# Reshaping a nanobody against a Bacillales ABC transporter

The starting design is a 119-residue nanobody that sits against a largely helical, acid-rich patch of an ABC transporter from Bacillales. Every structure and outcome here comes from computation, and none from measurement.

The target, possibly a single domain of the transporter: MIITDKKLIEIYDNWQEKLDADEWYFSNAFESISKDMSSESAFNYIPEVIYILLNLYEDYLIWETLYFLIDLYRIAETTEIHPTLDKNWSALREHIQKYEDSYSTPYQELKRFLRIKK

The starting nanobody: QLQLVESGGGLVQPGGSLRLSCEASGFSAKFLSMGWYRQAPGKQRELVAFIKRLGSTTYADSVKGRFTISRDNAKNTVYLQMNSLRPEDTAIYYCAALDYRSKYPYEYWGKGTPVTVSS

Here is the predicted structure of the unmutated complex.
């Protein structure tokens, strides 16, 4: 699996320093990717986010990036499960569950939004 | 359904100490920035101490060296250790959590816990 958008990859470079300097870092960074997307562009971008999620190993980064995925679905104005998400669902679920805690999470929100039962 | 519940306030003599607690429910506190604010009668609410999501801290000048903010992620709780208390520290102390996922942060507030410093 290959993540191809360098703008997305660069968001995670030195993220701790960037976030410490600016509480708005992730909000602004993700907005810079999504702000002019059409619904079609947002849907077609979903694979980039799925591939990033499978390569994140920090609970905070997974938390932020799952919210970005939800935002892409809001822009796309659909509840259609993207073919890449469908293909990778078992791997993604297994990966994300390692980082879950007992509190409400964007992972649970995503499943509700897309009506995914596991 | 984020909730913040403060405890630990009360009456204390000058020079004394109190430890305020703020227990969060409905989210992991480590993913939001949290802090303590206070409001004395006739004054505006002011920042006392703040802990960012990655753990760095900020203090009002009037409390530096006397107050310490800390976080216990296992208990989902933020603390304010208040030492060398002075009568001007008398106020209602509020816990707050800030959500930076939107351009304008959403503020979540507890009900407050009163602190009175007098002899």
């Amino acid at each position: 699996m290959i993540i191809t958008d360098k703008k997305l990859i660069e968001i995670y470079d030195n993220w701790q320093e960037k976030l410490d300097a600016d509480e708005w870092y992730f909000s602004n960074a993700f907005e810079s990717i999504s702000k002019d997307m059409s619904s079609e562009s947002a849907f077609n971008y979903i694979p980039e986010v799925i591939y990033i999620l499978l390569n994140l190993y920090e609970d905070y980064l997974i938390w932020e990036t799952l919210y970005f995925l939800i935002d892409l679905y809001r822009i796309a104005e659909t509840t259609e499960i993207h073919p890449t998400l469908d293909k990778n669902w078992s791997a993604l679920r297994e990966h994300i569950q390692k980082y879950e805690d007992s509190y409400s999470t964007p992972y649970q929100e995503l499943k509700r939004f897309l009506r995914i039962k596991k | 359904q984020l909730q913040l519940v403060e405890s630990g306030g009360g009456l204390v003599q000058p020079g004394g100490s109190l430890r305020l607690s703020c227990e969060a429910s409905g989210f992991s506190a480590k993913f939001l920035s949290m802090g303590w604010y206070r409001q004395a009668p006739g004054k505006q609410r002011e920042l006392v101490a703040f802990i960012k999501r990655l753990g760095s801290t900020t203090y009002a000048d009037s409390v530096k060296g006397r107050f310490t903010i800390s976080r216990d992620n296992a208990k989902n709780t933020v603390y304010l250790q208040m030492n060398s208390l002075r009568p001007e520290d008398t106020a209602i102390y509020y816990c707050a959590a800030l959500d930076y996922r939107s351009k304008y942060p959403y503020e979540y507030w507890g009900k407050g816990t009163p602190v009175t410093v007098s002899s």

Numbering runs sequentially along each chain and follows no antibody scheme. In the binder's CDR1 loop, S28, K30 and S33 make polar contacts with target D101, D59 and E23 respectively, while F31 and L32 lean on target W63. In CDR2, K52, R53, L54 and S56 meet the target between W15 and E23, with R53 also reaching target Y60 and E64. CDR3 rests on target E23, W24, W63 and Y67, and framework N76 on target Y103.

Each candidate is built from, and compared with, the parent sequence, meaning the best design so far.

1. Binder R101 lies against target W63 and Y67. Suppose R101→L is introduced: what happens to binding? It is predicted to weaken, so the parent sequence stays. Leucine keeps both aromatic neighbours and also meets target E64, an acid that may prefer a polar partner.

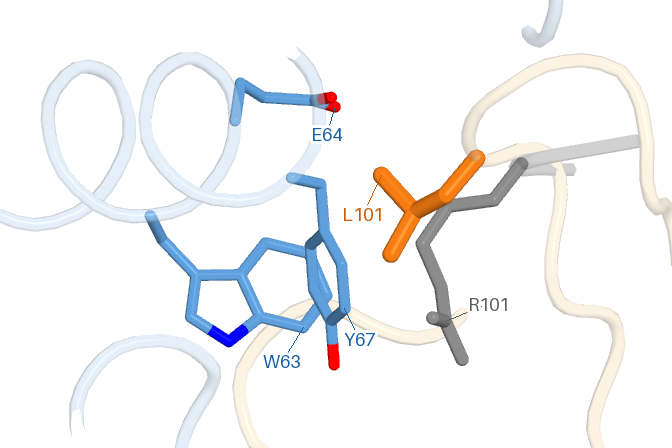
R101→L beside target W63, E64 and Y67, with the old side chain gray, the new one orange and target residues blue. Throughout, dashed lines are the polar contacts of just the one model drawn; the text goes by what most predictions agree on, which may be fewer bonds.

2. Binder L54 touches target W15, Q16 and L19, and R101 touches target W63 and Y67. What's the verdict on L54→T with R101→H? Neutral in the prediction, and neither is kept. Threonine gives up W15 and Q16 but hydrogen-bonds to target D20, perhaps an even trade, while histidine retains the aromatic contacts.

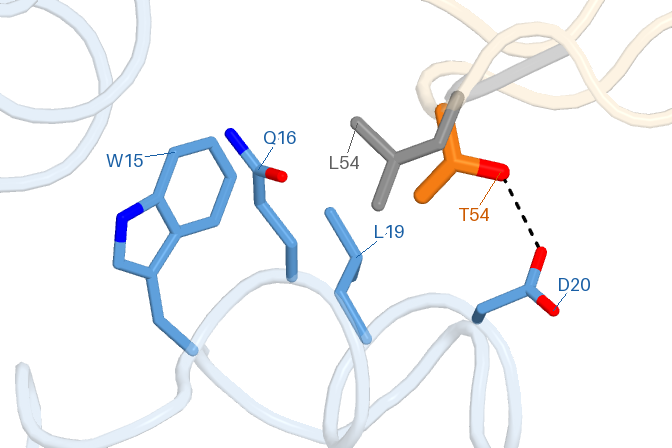
L54→T beside target W15, Q16, L19 and D20.

3. Binder F31 nestles against target D59, Y60 and W63, while S102 grazes target W24 and S27. Does F31→I with S102→R do anything to binding? Yes, predicted binding falls sharply, and the pair is dropped. The nanobody cannot be placed reliably, so contacts cannot tell us which substitution is responsible.

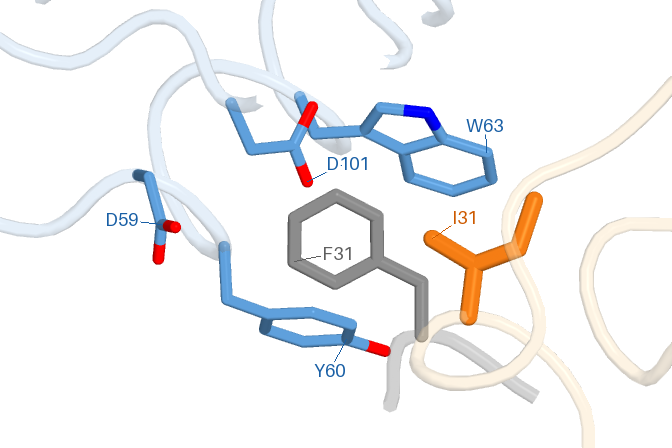
F31→I with target D59, Y60, W63 and D101.

4. Binder S28 hydrogen-bonds to target D101, and S102 skims target W24 and S27. Do S28→Y and S102→Q tend to improve or spoil binding? They seem to do neither in the model, and the parent sequence stands. Tyrosine rests against target D101 and S104, possibly offsetting the lost hydrogen bond, while glutamine only brushes target S27 and E31.

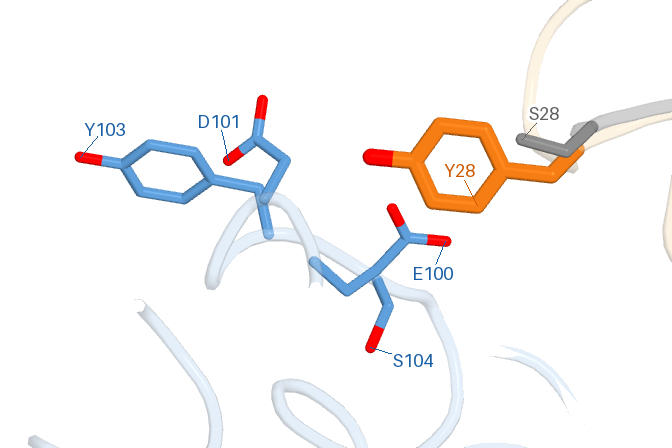
S28→Y beside target E100, D101, Y103 and S104.

5. Does F31→I alone, replacing the ring against target D59, Y60 and W63, weaken or strengthen the binder's grip? It weakens the predicted grip and is discarded. Isoleucine scarcely reaches W63, and the nanobody shifts: its K30 switches from target D59 to E64, and its K52 and R53 lose their hydrogen bonds to the target backbone. A side chain that branches so near the backbone may fit poorly here.

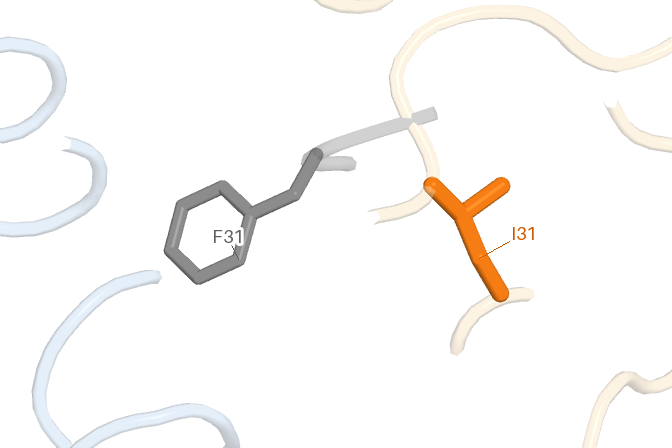
F31→I, with the old binder laid onto the new pose and no target residue near enough to draw.

6. Binder F27 lightly touches target Y103, and S33 hydrogen-bonds to target E23. Is binding impaired by F27→P with S33→K? Yes, by prediction, so neither is kept. No dependable pose emerges. Proline might distort CDR1, or lysine might crowd the serine's site, but the effects cannot be separated.

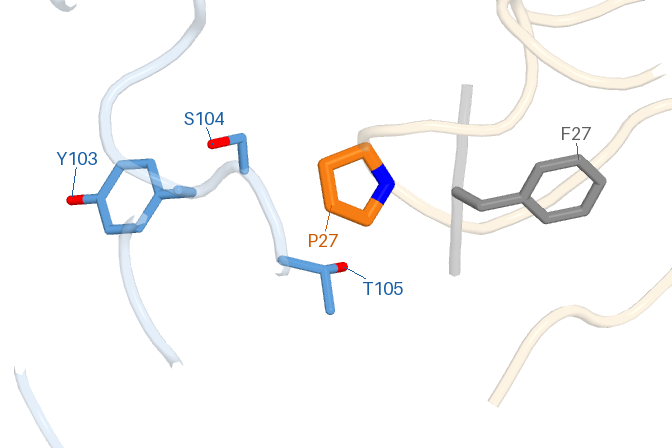
F27→P with target Y103, S104 and T105.

7. Binder S28 bonds to target D101, and R101 leans on target W63 and Y67. What would happen with S28→T and R101→H? Little change in binding is expected, and the parent sequence remains. Threonine makes no lasting contact, while histidine lies against target W63, E64 and Y67. The serine's hydrogen bond may be dispensable, at least in this pairing.

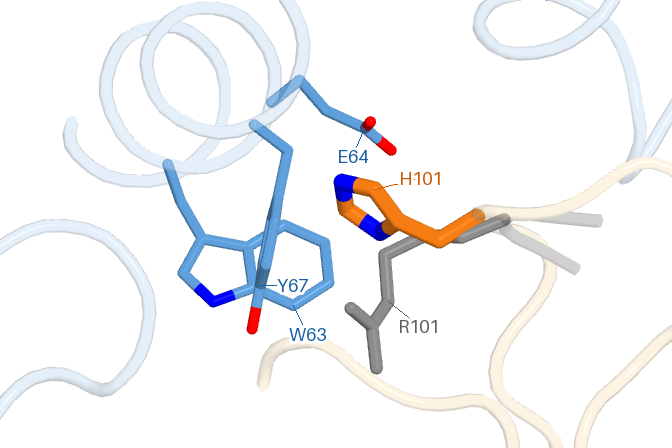
R101→H beside target W63, E64 and Y67.

8. Binder S102 sits just within reach of target W24 and S27. What's the verdict on S102→I? Neutral: computed binding is about the same, and serine stays. Isoleucine makes the same glancing contacts, suggesting that hydrophobic bulk alone adds little here.

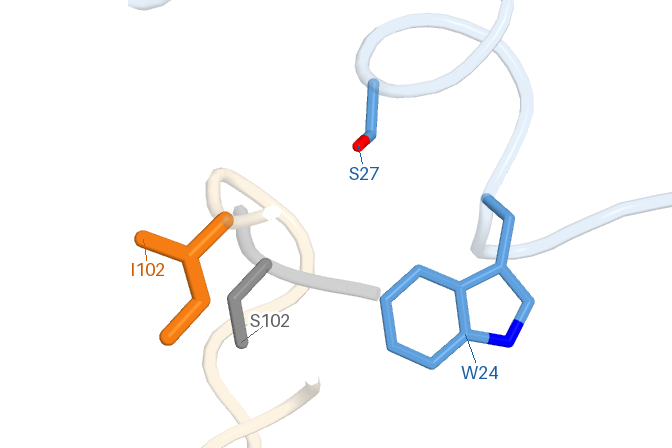
S102→I beside target W24 and S27.

9. Binder F27 grazes target Y103, while K52 hydrogen-bonds to the backbone of target D20 and lies along E23. Does F27→Y with K52→Y affect binding at all? Yes, it weakens predicted binding and is set aside. The pose is uncertain, though removing a positive charge beside these acids is a plausible cost.

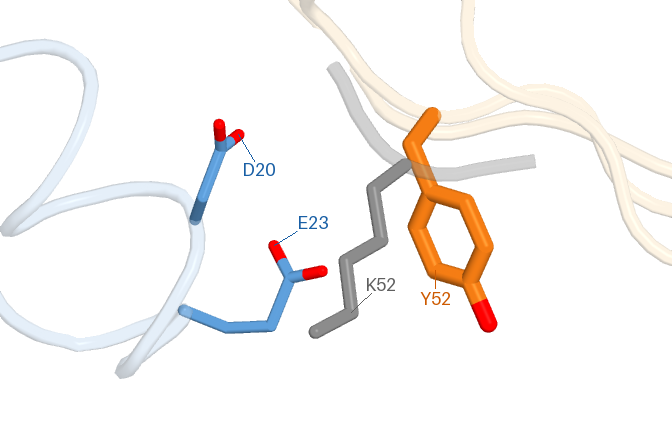
K52→Y with target D20 and E23.

10. Does S102→R alone, replacing the serine that skims target W24 and S27, tend to improve or spoil binding? It improves predicted binding, and this candidate becomes the parent sequence. Arginine lies against target W24, hydrogen-bonds to N28 and forms a salt bridge with E31. Binder Y106 also replaces P105 against W24. Length combined with positive charge probably supplies what glutamine and isoleucine lack, and F31→I now looks like the culprit in candidate 3.

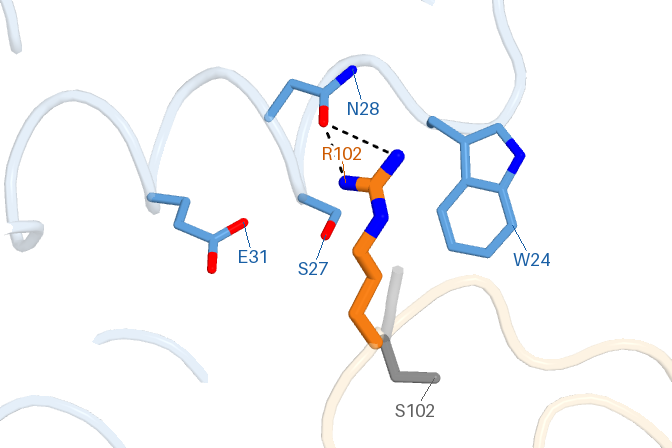
S102→R beside target W24, S27, N28 and E31.

11. In the new parent sequence, L32 has no stable target contact and R101 rests on target Y67. Do L32→N and R101→H weaken or strengthen the grip? They weaken the modelled grip and are dropped. Asparagine brushes target W63, histidine touches target W63 and Y67 and hydrogen-bonds to E64, and binder R102 loses its bond to target N28. Since earlier pairs tolerate histidine, L32→N is the likelier cause.

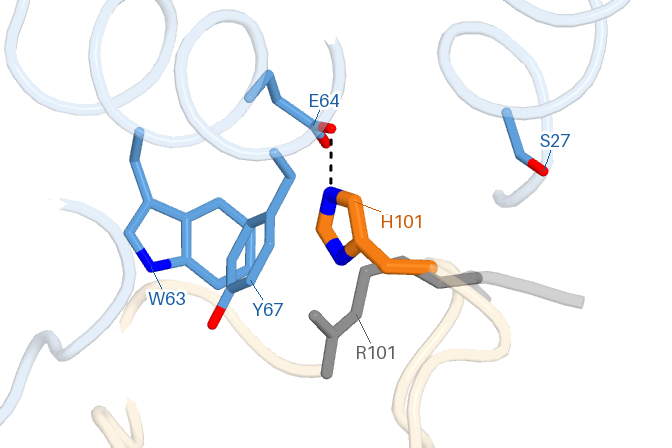
R101→H with target S27, W63, E64 and Y67.

12. Binder R101 touches target Y67, while K103 has no steady partner. Is binding impaired by R101→H with K103→Y? Not at all: predicted binding is enhanced, and both join the parent sequence. Histidine contacts target W63 and Y67 and hydrogen-bonds to E64, while tyrosine settles against target D71 and R74. Binder Y104 now engages target Y67 and E109, and the backbone of binder G26 bonds to target T105. The broader footprint probably helps, though neither substitution is tested alone.

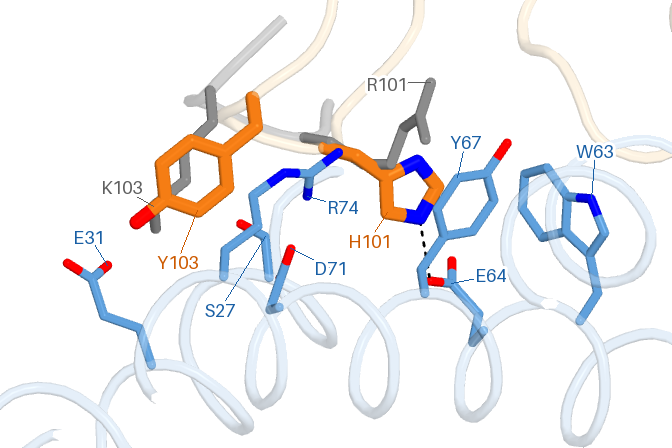
R101→H and K103→Y with target S27, E31, W63, E64, Y67, D71 and R74.

13. Binder F31 sits against target D59, Y60 and W63, and binder Y103 against target D71 and R74. Suppose F31→I and Y103→G arrive together: what happens? Binding is expected to weaken greatly, and the parent sequence holds. There is no trustworthy pose to inspect, but isoleucine is already unfavourable alone, and glycine removes a contacting ring and may loosen CDR3.

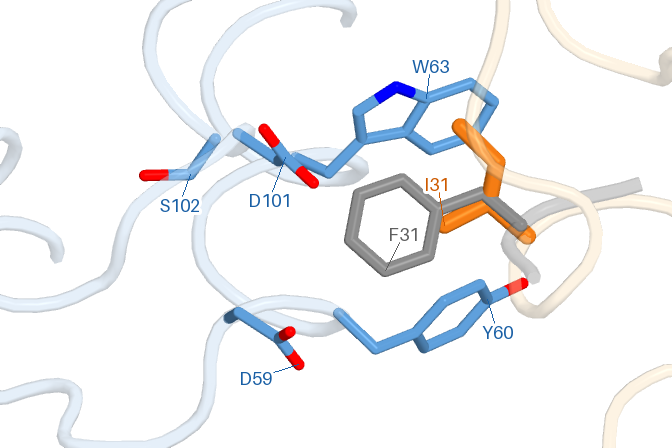
F31→I with target D59, Y60, W63, D101 and S102.

14. Binder F31 has those same neighbours, while Y104 touches target Y67 and hydrogen-bonds to R74 and E109. What's the verdict on F31→W with Y104→W? Unfavourable, with much weaker predicted binding, so both are discarded. Binder W31 still meets target D59, Y60 and W63, but W104 finds no lasting contact, and the binder lets go of target T105 and W15. Losing the tyrosine's interactions may explain this, although extra bulk at 31 could contribute.

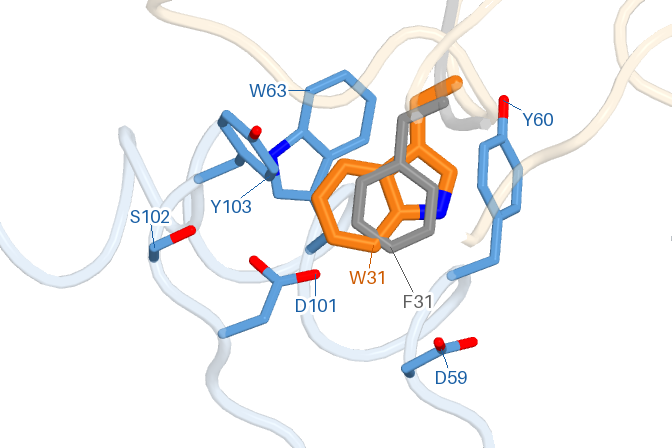
F31→W beside target D59, Y60, W63, D101, S102 and Y103.

15. Binder R53 forms salt bridges with target E23 and E64 and bonds to Y60 and the E23 backbone, while R102 engages target N28 and E31. Do R53→N and R102→K change binding at all? Yes, computed binding drops steeply, and both arginines stay. Lysine preserves the E31 salt bridge, but asparagine holds only Y60, and binder S33 also loses its bond to E23. The dismantled network around position 53 seems the larger cost.

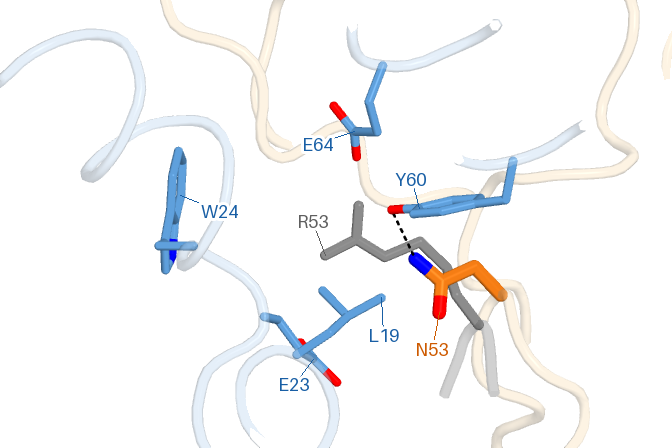
R53→N beside target L19, E23, W24, Y60 and E64.

16. The backbone of binder G26 bonds to target T105, and K30 pairs with target D59. Do G26→L and K30→T tend to improve or spoil binding? They spoil it in the prediction and are not kept. Neither new residue holds a steady contact, and binder S33 and S56 lose their bonds to target E23 and D20. These combined polar losses probably account for the decline.

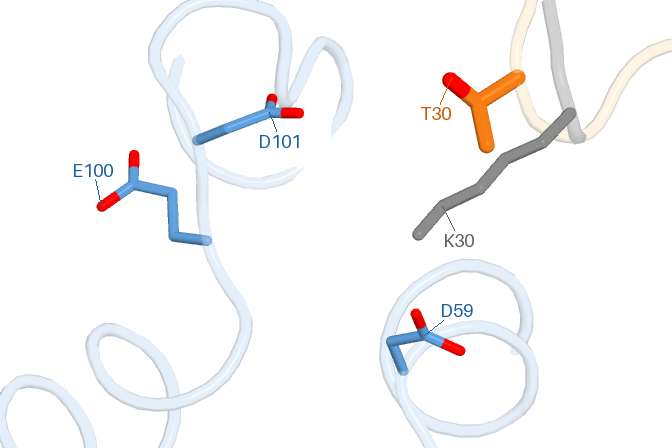
K30→T with target D59, E100 and D101.

17. Binder S33 bonds to target E23, and K52 contacts target D20 and E23. Does S33→Y with K52→T weaken or strengthen the grip? It greatly weakens the predicted grip, leaving the parent sequence in place. The model settles on no convincing arrangement. Tyrosine may be too large for its site, or threonine too short to stand in for lysine.

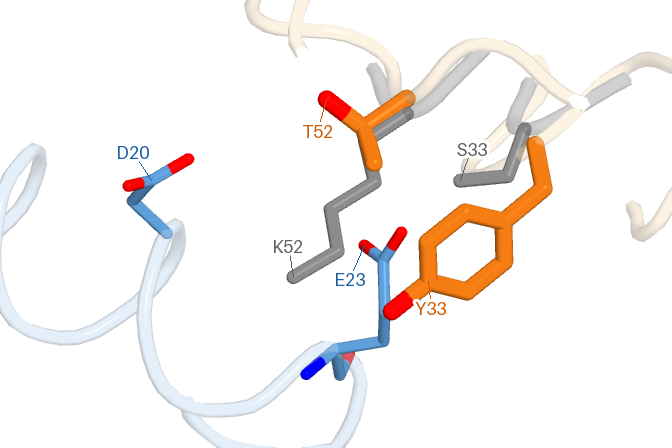
S33→Y and K52→T, laid onto the earlier design's pose, with target D20 and E23.

18. Binder F31 rests on target D59, Y60 and W63, and L54 on target W15, Q16 and L19. Is binding impaired by F31→L with L54→V? No, it is predicted to improve, and both enter the parent sequence. Leucine meets target Y60, W63 and Y67, and valine meets target Q16, L19 and D20. Binder F27 and S28 gain contacts with target S104, while the bonds to target T105 and N28 disappear. Leucine branches farther out than isoleucine and may suit the aromatic patch better, but the gain belongs to the pair.

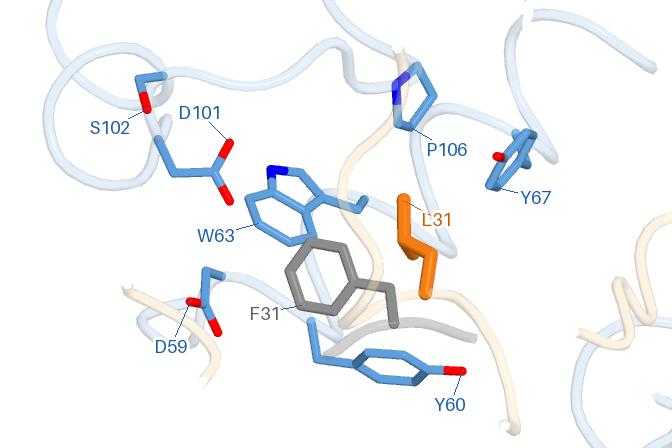
F31→L with target D59, Y60, W63, Y67, D101, S102 and P106.

19. Binder F27 now lies against target S104, while F50 has no consistent target contact. What would F27→L with F50→L do? Predicted binding becomes far weaker, and neither is kept. Without a reliable pose, contacts offer no explanation, though either ring might support the nanobody's own loops.

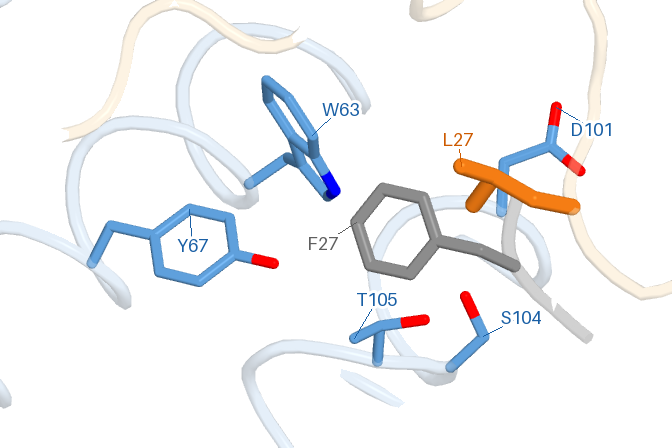
F27→L with target W63, Y67, D101, S104 and T105.

The best design overall is candidate 18, carrying F31→L, L54→V, R101→H, S102→R and K103→Y. Its interface is modelled with confidence, and its predicted binding is far better than the starting design's.

Its sequence: QLQLVESGGGLVQPGGSLRLSCEASGFSAKLLSMGWYRQAPGKQRELVAFIKRVGSTTYADSVKGRFTISRDNAKNTVYLQMNSLRPEDTAIYYCAALDYHRYYPYEYWGKGTPVTVSS

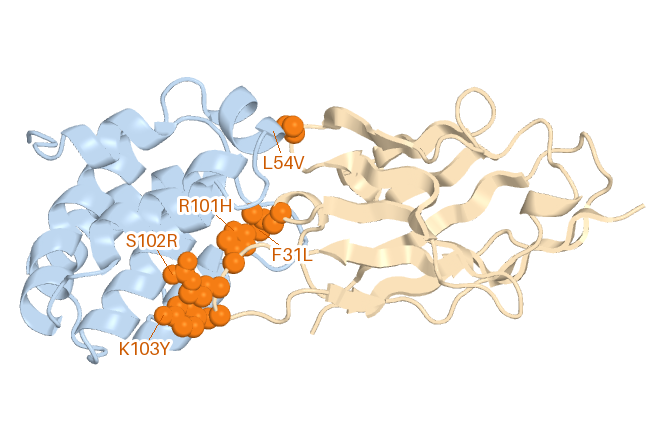
The whole final complex, with the target pale blue, the binder pale orange and side chains that differ from the start as orange spheres.

So what does this target want? The predictions favour positive charges and hydrogen-bond donors facing its acids. Binder R53 pairs with target E23 and E64, K52 with target D20, and K30 with target D59, supported by the small serines at binder positions 33 and 56. Arginine at 102, reaching target E31, is the only gain traced to a single substitution.

Around the target's aromatic patch of Y60, W63 and Y67, the predictions favour leucine at binder position 31, tested together with valine at 54, and a polar residue such as histidine at 101. Binder tyrosines extend the interface, with 100 and 106 on target W24, 103 on target D71 and R74, and 104 on target Y67 and E109.

The predictions argue most directly against isoleucine at binder position 31 and leucine at 101. Paired substitutions also suggest caution about shortening K30, K52 or R53, enlarging S33, or replacing Y104. The same goes for F27, L32 and F50, which may matter more than their sparse target contacts imply.